User: What is the target, and where does the binder sit on it?

Reply: It is bacterial ribosome-binding factor A, which helps the small ribosomal subunit mature. The site spans helices, strands, an acidic loop and the proline-rich tail, and the binder is a nanobody.

User: Here are the sequences, each numbered sequentially rather than by an antibody scheme.

Target: MSRRSNNGSARQYPRTARLNELLREIIAEEIDHLDDDRLQLLTVTSVVVDGDLRHAQVFYDSLQGEEGDAEILEALGEMRWKLQGAIARQARMKHTPGLSFAPDHGVRSGARIESLLAELPEPGPEPTES

Starting nanobody: QVQLQESGGGLVQPGGSLRLSCAASGLTISNYIMGWFRQAPGKEREFVAMINKSGGRTDYADSVKGRFTISRDNGKNTVYLQMDSLKPEDTAVYYCAALRLPPSSSRGRPLSASWGQGTQVTVSS

Reply: All structures and outcomes here are computed, not measured. Each design is compared with the parent, the best so far. Substitutions are in the nanobody, and the residues they contact are the target's.

User: Does R57L+L99P+R107L weaken the hold on the target?

Reply: Yes, the predicted hold is much weaker. In the parent, Arg57 in CDR2 pairs with Glu71, while in CDR3 Leu99 rests on Leu117 and Arg107 pairs with Glu21. Both charges go and proline constrains the backbone, but with no reliable placement for this design, the cause is unclear.

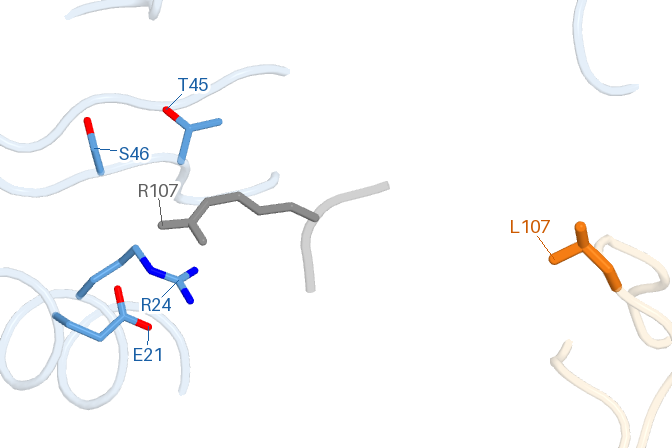
R107L near target Glu21, Arg24 and Thr45, with the old side chain gray, the new one orange and target residues blue. The close-ups each come from a single predicted structure, whose polar contacts are dashed; a bond that most other predictions lack is treated as absent in the text.

User: Is A113V beneficial?

Reply: No, it is predicted to be highly detrimental. Ala113 in CDR3 only grazes Leu120, and the valine design has no dependable pose. So faint a contact doesn't explain the loss.

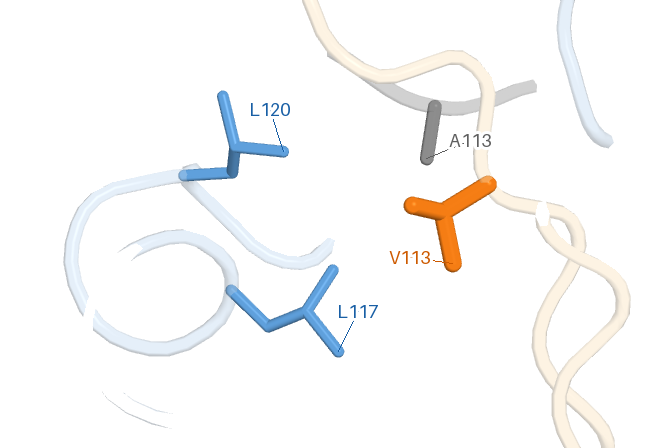
A113V beside target Leu117 and Leu120.

User: Is P103A+S106P+G108L an upgrade over the parent?

Reply: Yes, a large predicted upgrade, and it becomes the parent. All three lie in CDR3, and the pose shifts. Where Pro103 brushed Asp32, Ala103 packs against Ala28 and Ile31 and forms backbone hydrogen bonds with Asp32 and Val44, taking over contacts made by the nanobody's Ser104. Unlike proline, alanine has a backbone NH to donate, which may help.

Gly108 had no stable partner, whereas Leu108 lies against Leu42, Asp61, Ser62, Leu63 and Leu116, a largely hydrophobic patch. Pro106, like the serine before it, makes only light contact. The credit belongs to the set.

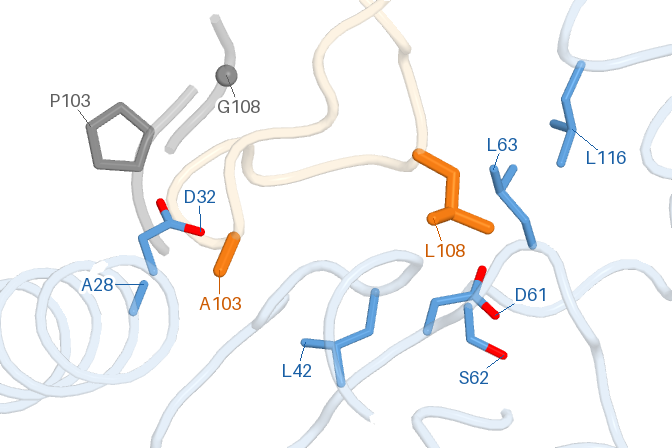
G108L and P103A among target Ala28, Asp32, Leu42, Leu63 and Leu116.

User: Does N52T+S54R+S112A loosen the grip?

Reply: No, the modelled grip is firmer, and all three carry forward. In CDR2, Asn52 bonded to the backbone of Asp37; Thr52 hydrogen-bonds to that residue and also packs against it, Gln40 and Leu41. Ser54 bonded to Asp37, and Arg54 keeps a backbone bond there while adding a salt bridge to Asp35. Positive charge plausibly suits this acidic loop, though no substitution is isolated. Position 112 in CDR3 skims Leu120 either way.

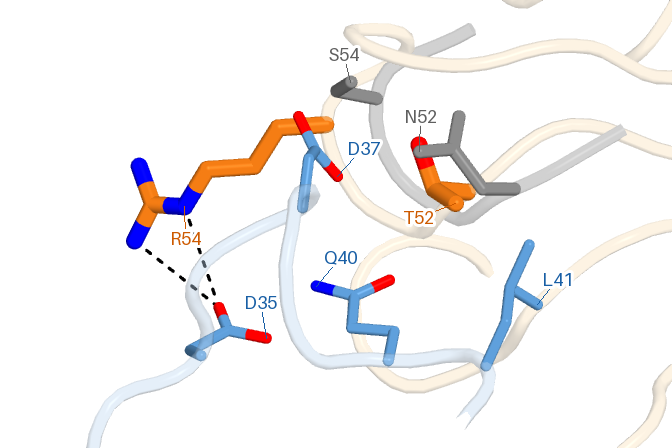
N52T and S54R with target Asp35, Asp37, Gln40 and Leu41.

User: Can G56K+R107K+L108E be regarded as beneficial?

Reply: No, it is computed to be very detrimental. Lys56 keeps glycine's backbone bond to Asp37, and Lys107 loses only a faint touch on Thr43. Glu108, however, holds none of leucine's contacts, and the pose moves. A negative charge among leucines and beside Asp61 is a likely culprit.

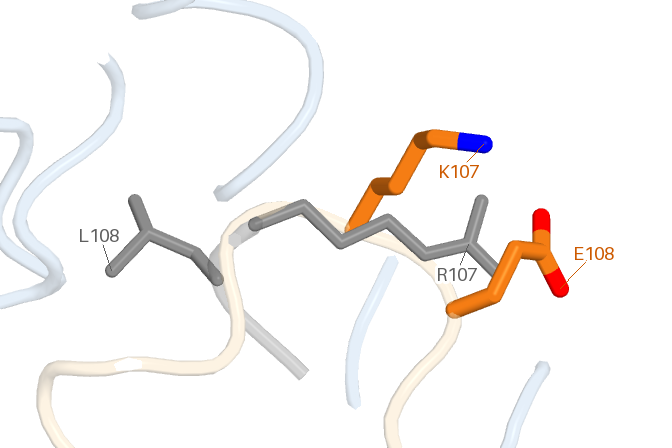
L108E and R107K, with no target residue near enough to draw.

User: Is P102S an upgrade?

Reply: No, it is a predicted sideways move, so the parent stays. Pro102 in CDR3 lightly touches Asp32, Leu42 and Thr43, while serine hydrogen-bonds to Asp32. That bond may simply replace one to water.

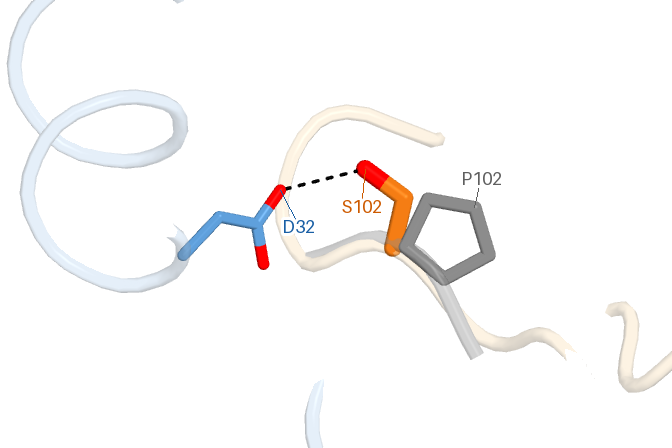
P102S beside target Asp32.

User: Does G55K reduce the hold?

Reply: Yes, the expected hold is reduced. Gly55 in CDR2 sits just against Asp37. Lysine finds no lasting partner despite the nearby acids, and the nanobody's Thr52 loses its bond to Asp37. This turn may need glycine's backbone freedom.

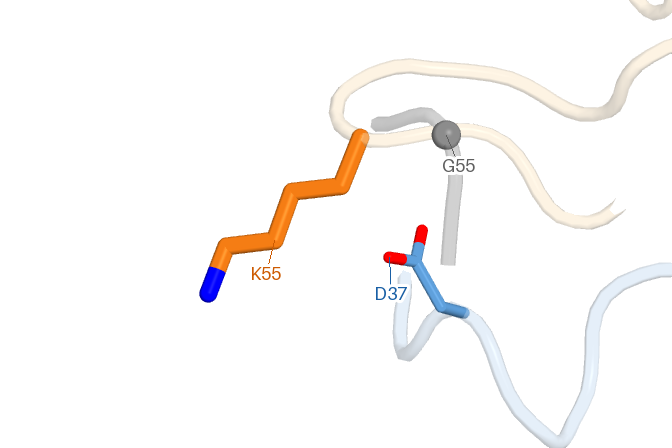
G55K beside target Asp37.

User: Is R57V good for engaging the target?

Reply: Yes, it is predicted to be beneficial, and it joins the parent. Arg57's salt bridge with Glu71 gives way to glancing valine contacts with Asp37, Arg38, Leu41, Gln64 and Glu71. Elsewhere, the nanobody's Arg54 gains a bond to the Asp35 backbone and its Arg109 pairs with Glu119, although its Arg45 lets go of Glu122. The gain may be indirect, with a compact side chain letting the loops settle.

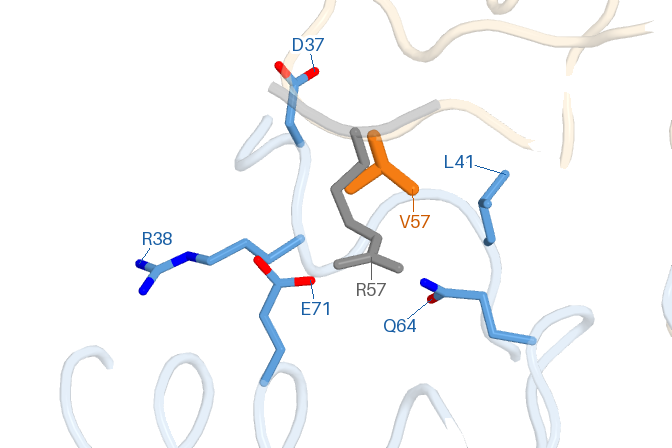
R57V among target Asp37, Arg38, Leu41, Gln64 and Glu71.

User: Is G55K+S105I+P110N an upgrade?

Reply: No, it is a steep predicted downgrade. Lys55 loses the backbone bond glycine now makes to Asp37, and position 105 in CDR3 just brushes Thr43 either way. Pro110, also in CDR3, packed against Leu63 and Leu117 and bonded backbone to backbone with Glu122; asparagine keeps none of this, and the pose changes. G55K already hurt alone, and the lost packing probably adds to it.

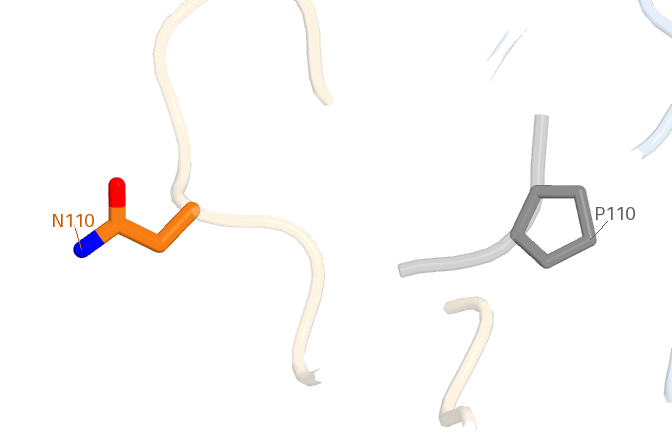
P110N, with no target residue near enough to draw.

User: Does T52V+D59Y+A103N weaken the hold?

Reply: Yes, greatly, in the prediction. Val52 keeps threonine's packing but lacks the hydroxyl to bond with Asp37. Tyr59 in CDR2 rests on Ile113, as aspartate did. Asn103 only packs against Asp32, giving up alanine's backbone bonds and its fit against Ala28 and Ile31. It may be too large and polar there, but the effects can't be separated.

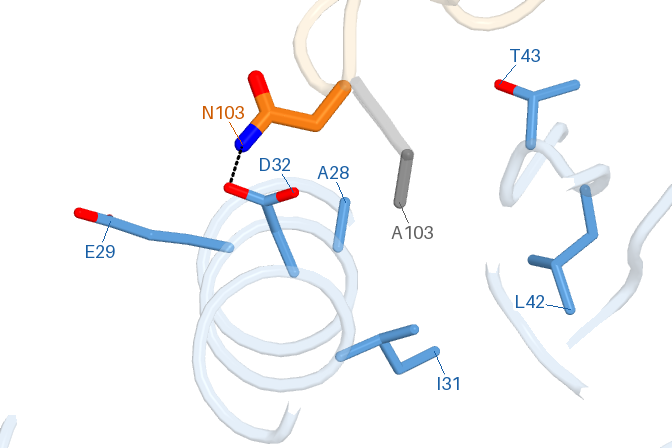
A103N near target Ala28, Ile31, Asp32 and Leu42.

User: Can P110S be called beneficial?

Reply: No, it is modelled as detrimental. Serine merely skims Leu116, Glu119 and Leu120, losing proline's packing on Leu63 and Leu117 and its backbone bond to Glu122. The pose shifts, and the nanobody's Phe47 also leaves Leu117. Proline's rigid, nonpolar ring seems to position this part of CDR3.

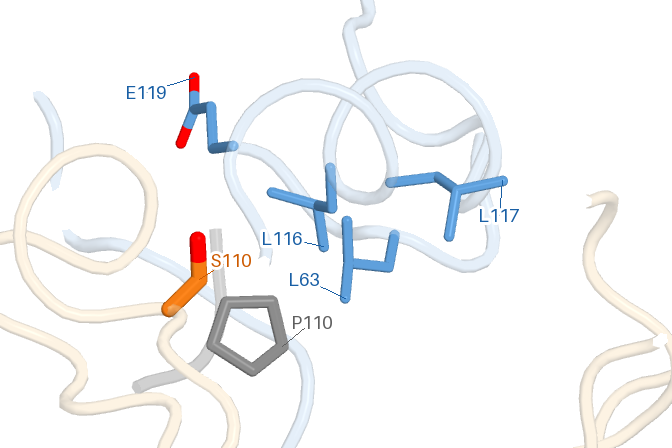
P110S near target Leu63, Leu116, Leu117 and Glu119.

User: Is Y32T+A103G+L108W an upgrade?

Reply: No, the prediction is a major downgrade. Thr32 in CDR1 loses tyrosine's light touch on Pro127. Gly103 lacks alanine's methyl and loses its packing and backbone bonds. Trp108 makes no stable contact in the altered pose, perhaps because it is too bulky for leucine's place. Any of these could contribute.

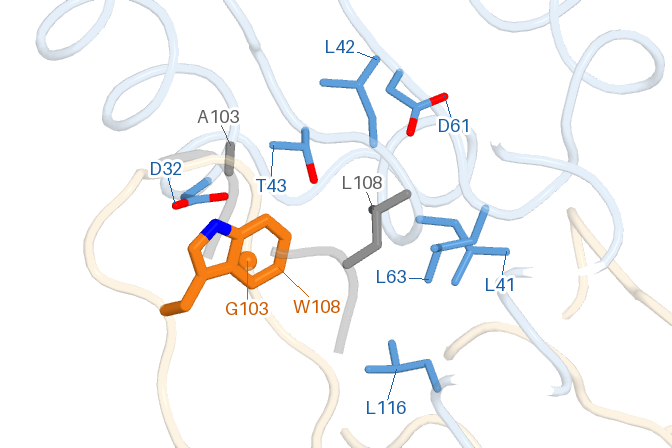
A103G and L108W near target Asp32, Leu42, Asp61, Leu63 and Leu116.

User: Does Y32N reduce the hold?

Reply: Yes, the computed hold is weaker. Asparagine drops the faint Pro127 contact, and the nanobody's Arg109 stops packing against Glu119. These small changes hardly explain it; the tyrosine ring might support the nanobody's own loops.

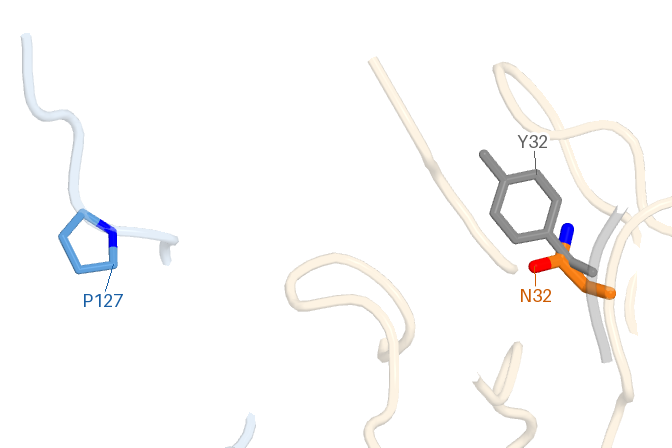
Y32N near target Pro127.

User: Is T52A+L108M+A113H beneficial?

Reply: No, it is expected to be strongly detrimental. Ala52 still packs against Asp37 but loses the hydrogen bond, along with Gln40 and Leu41. Met108 keeps most of leucine's contacts, exchanging Leu116 for Thr43. His113 loses the packing that alanine now makes on Pro127. Since valine also fared badly at 113, that position may need to stay small, though it isn't isolated here.

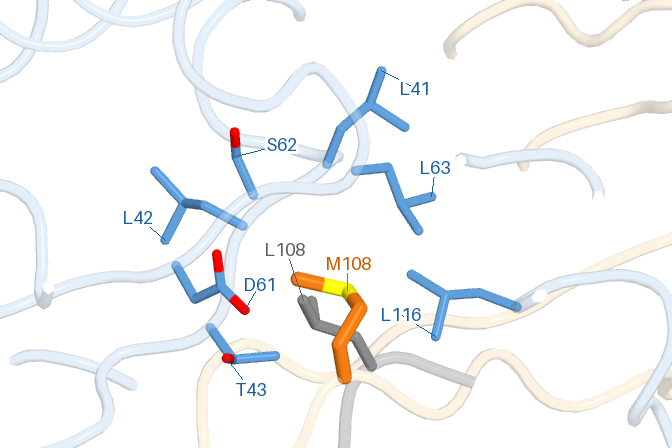
L108M among target Leu42, Thr43, Asp61, Ser62, Leu63 and Leu116.

User: Is L108A an upgrade?

Reply: No, it is a sideways move in the prediction, and the parent stands. Alanine keeps Asp61, Ser62 and Leu63 but loses Leu42 and Leu116. As the pose adjusts, the nanobody's Pro110 picks up Leu116 and its Ala112 picks up Pro121, which may compensate. Leucine's full bulk appears unnecessary.

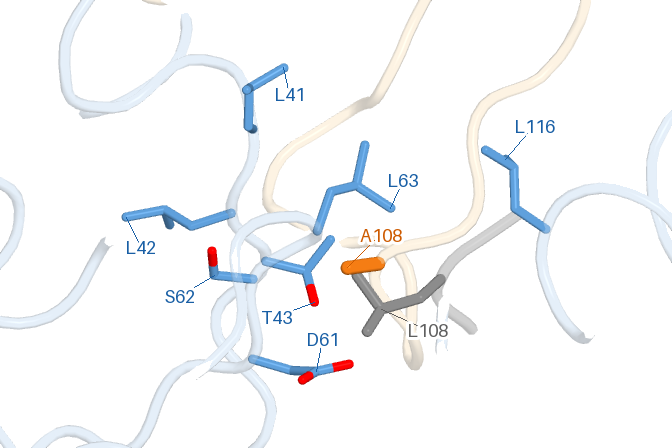
L108A near target Leu42, Asp61, Ser62, Leu63 and Leu116.

User: Which design is best overall?

Reply: The one carrying N52T+S54R+R57V+P103A+S106P+G108L+S112A. It is predicted to bind far better than the start, with a confidently modelled interface.

Its sequence is: QVQLQESGGGLVQPGGSLRLSCAASGLTISNYIMGWFRQAPGKEREFVAMITKRGGVTDYADSVKGRFTISRDNGKNTVYLQMDSLKPEDTAVYYCAALRLPASSPRLRPLAASWGQGTQVTVSS

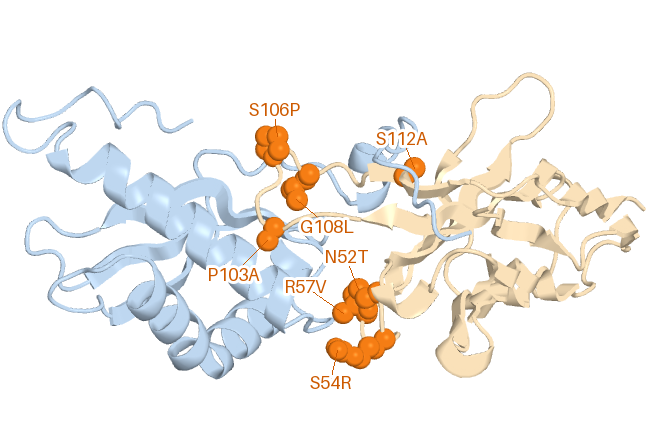
The whole final complex, with the target pale blue, the nanobody pale orange and side chains that differ from the start as orange spheres.

User: What does this target want from a binder?

Reply: The predictions favor a CDR2 fitted to the target's acidic loop, with Thr52 bonding to Asp37, Lys53 and Arg54 pairing with Asp35, glycine at 55 and compact valine at 57.

In CDR3, they favor alanine at 103 against the target's Ala28 and Ile31, with its backbone free to bond to Val44. Leucine or alanine at 108 and proline at 110 cover the hydrophobic surface around the target's Leu63, while Arg109 meets the tail's Glu119 and Glu122. Position 102 accepts proline or serine.

On their own, lysine at 55, serine at 110, valine at 113 and asparagine in place of the nanobody's Tyr32 are all disfavored. Evidence from combined substitutions also cautions against glutamate or tryptophan at 108, glycine or asparagine at 103, and losing the hydroxyl at 52.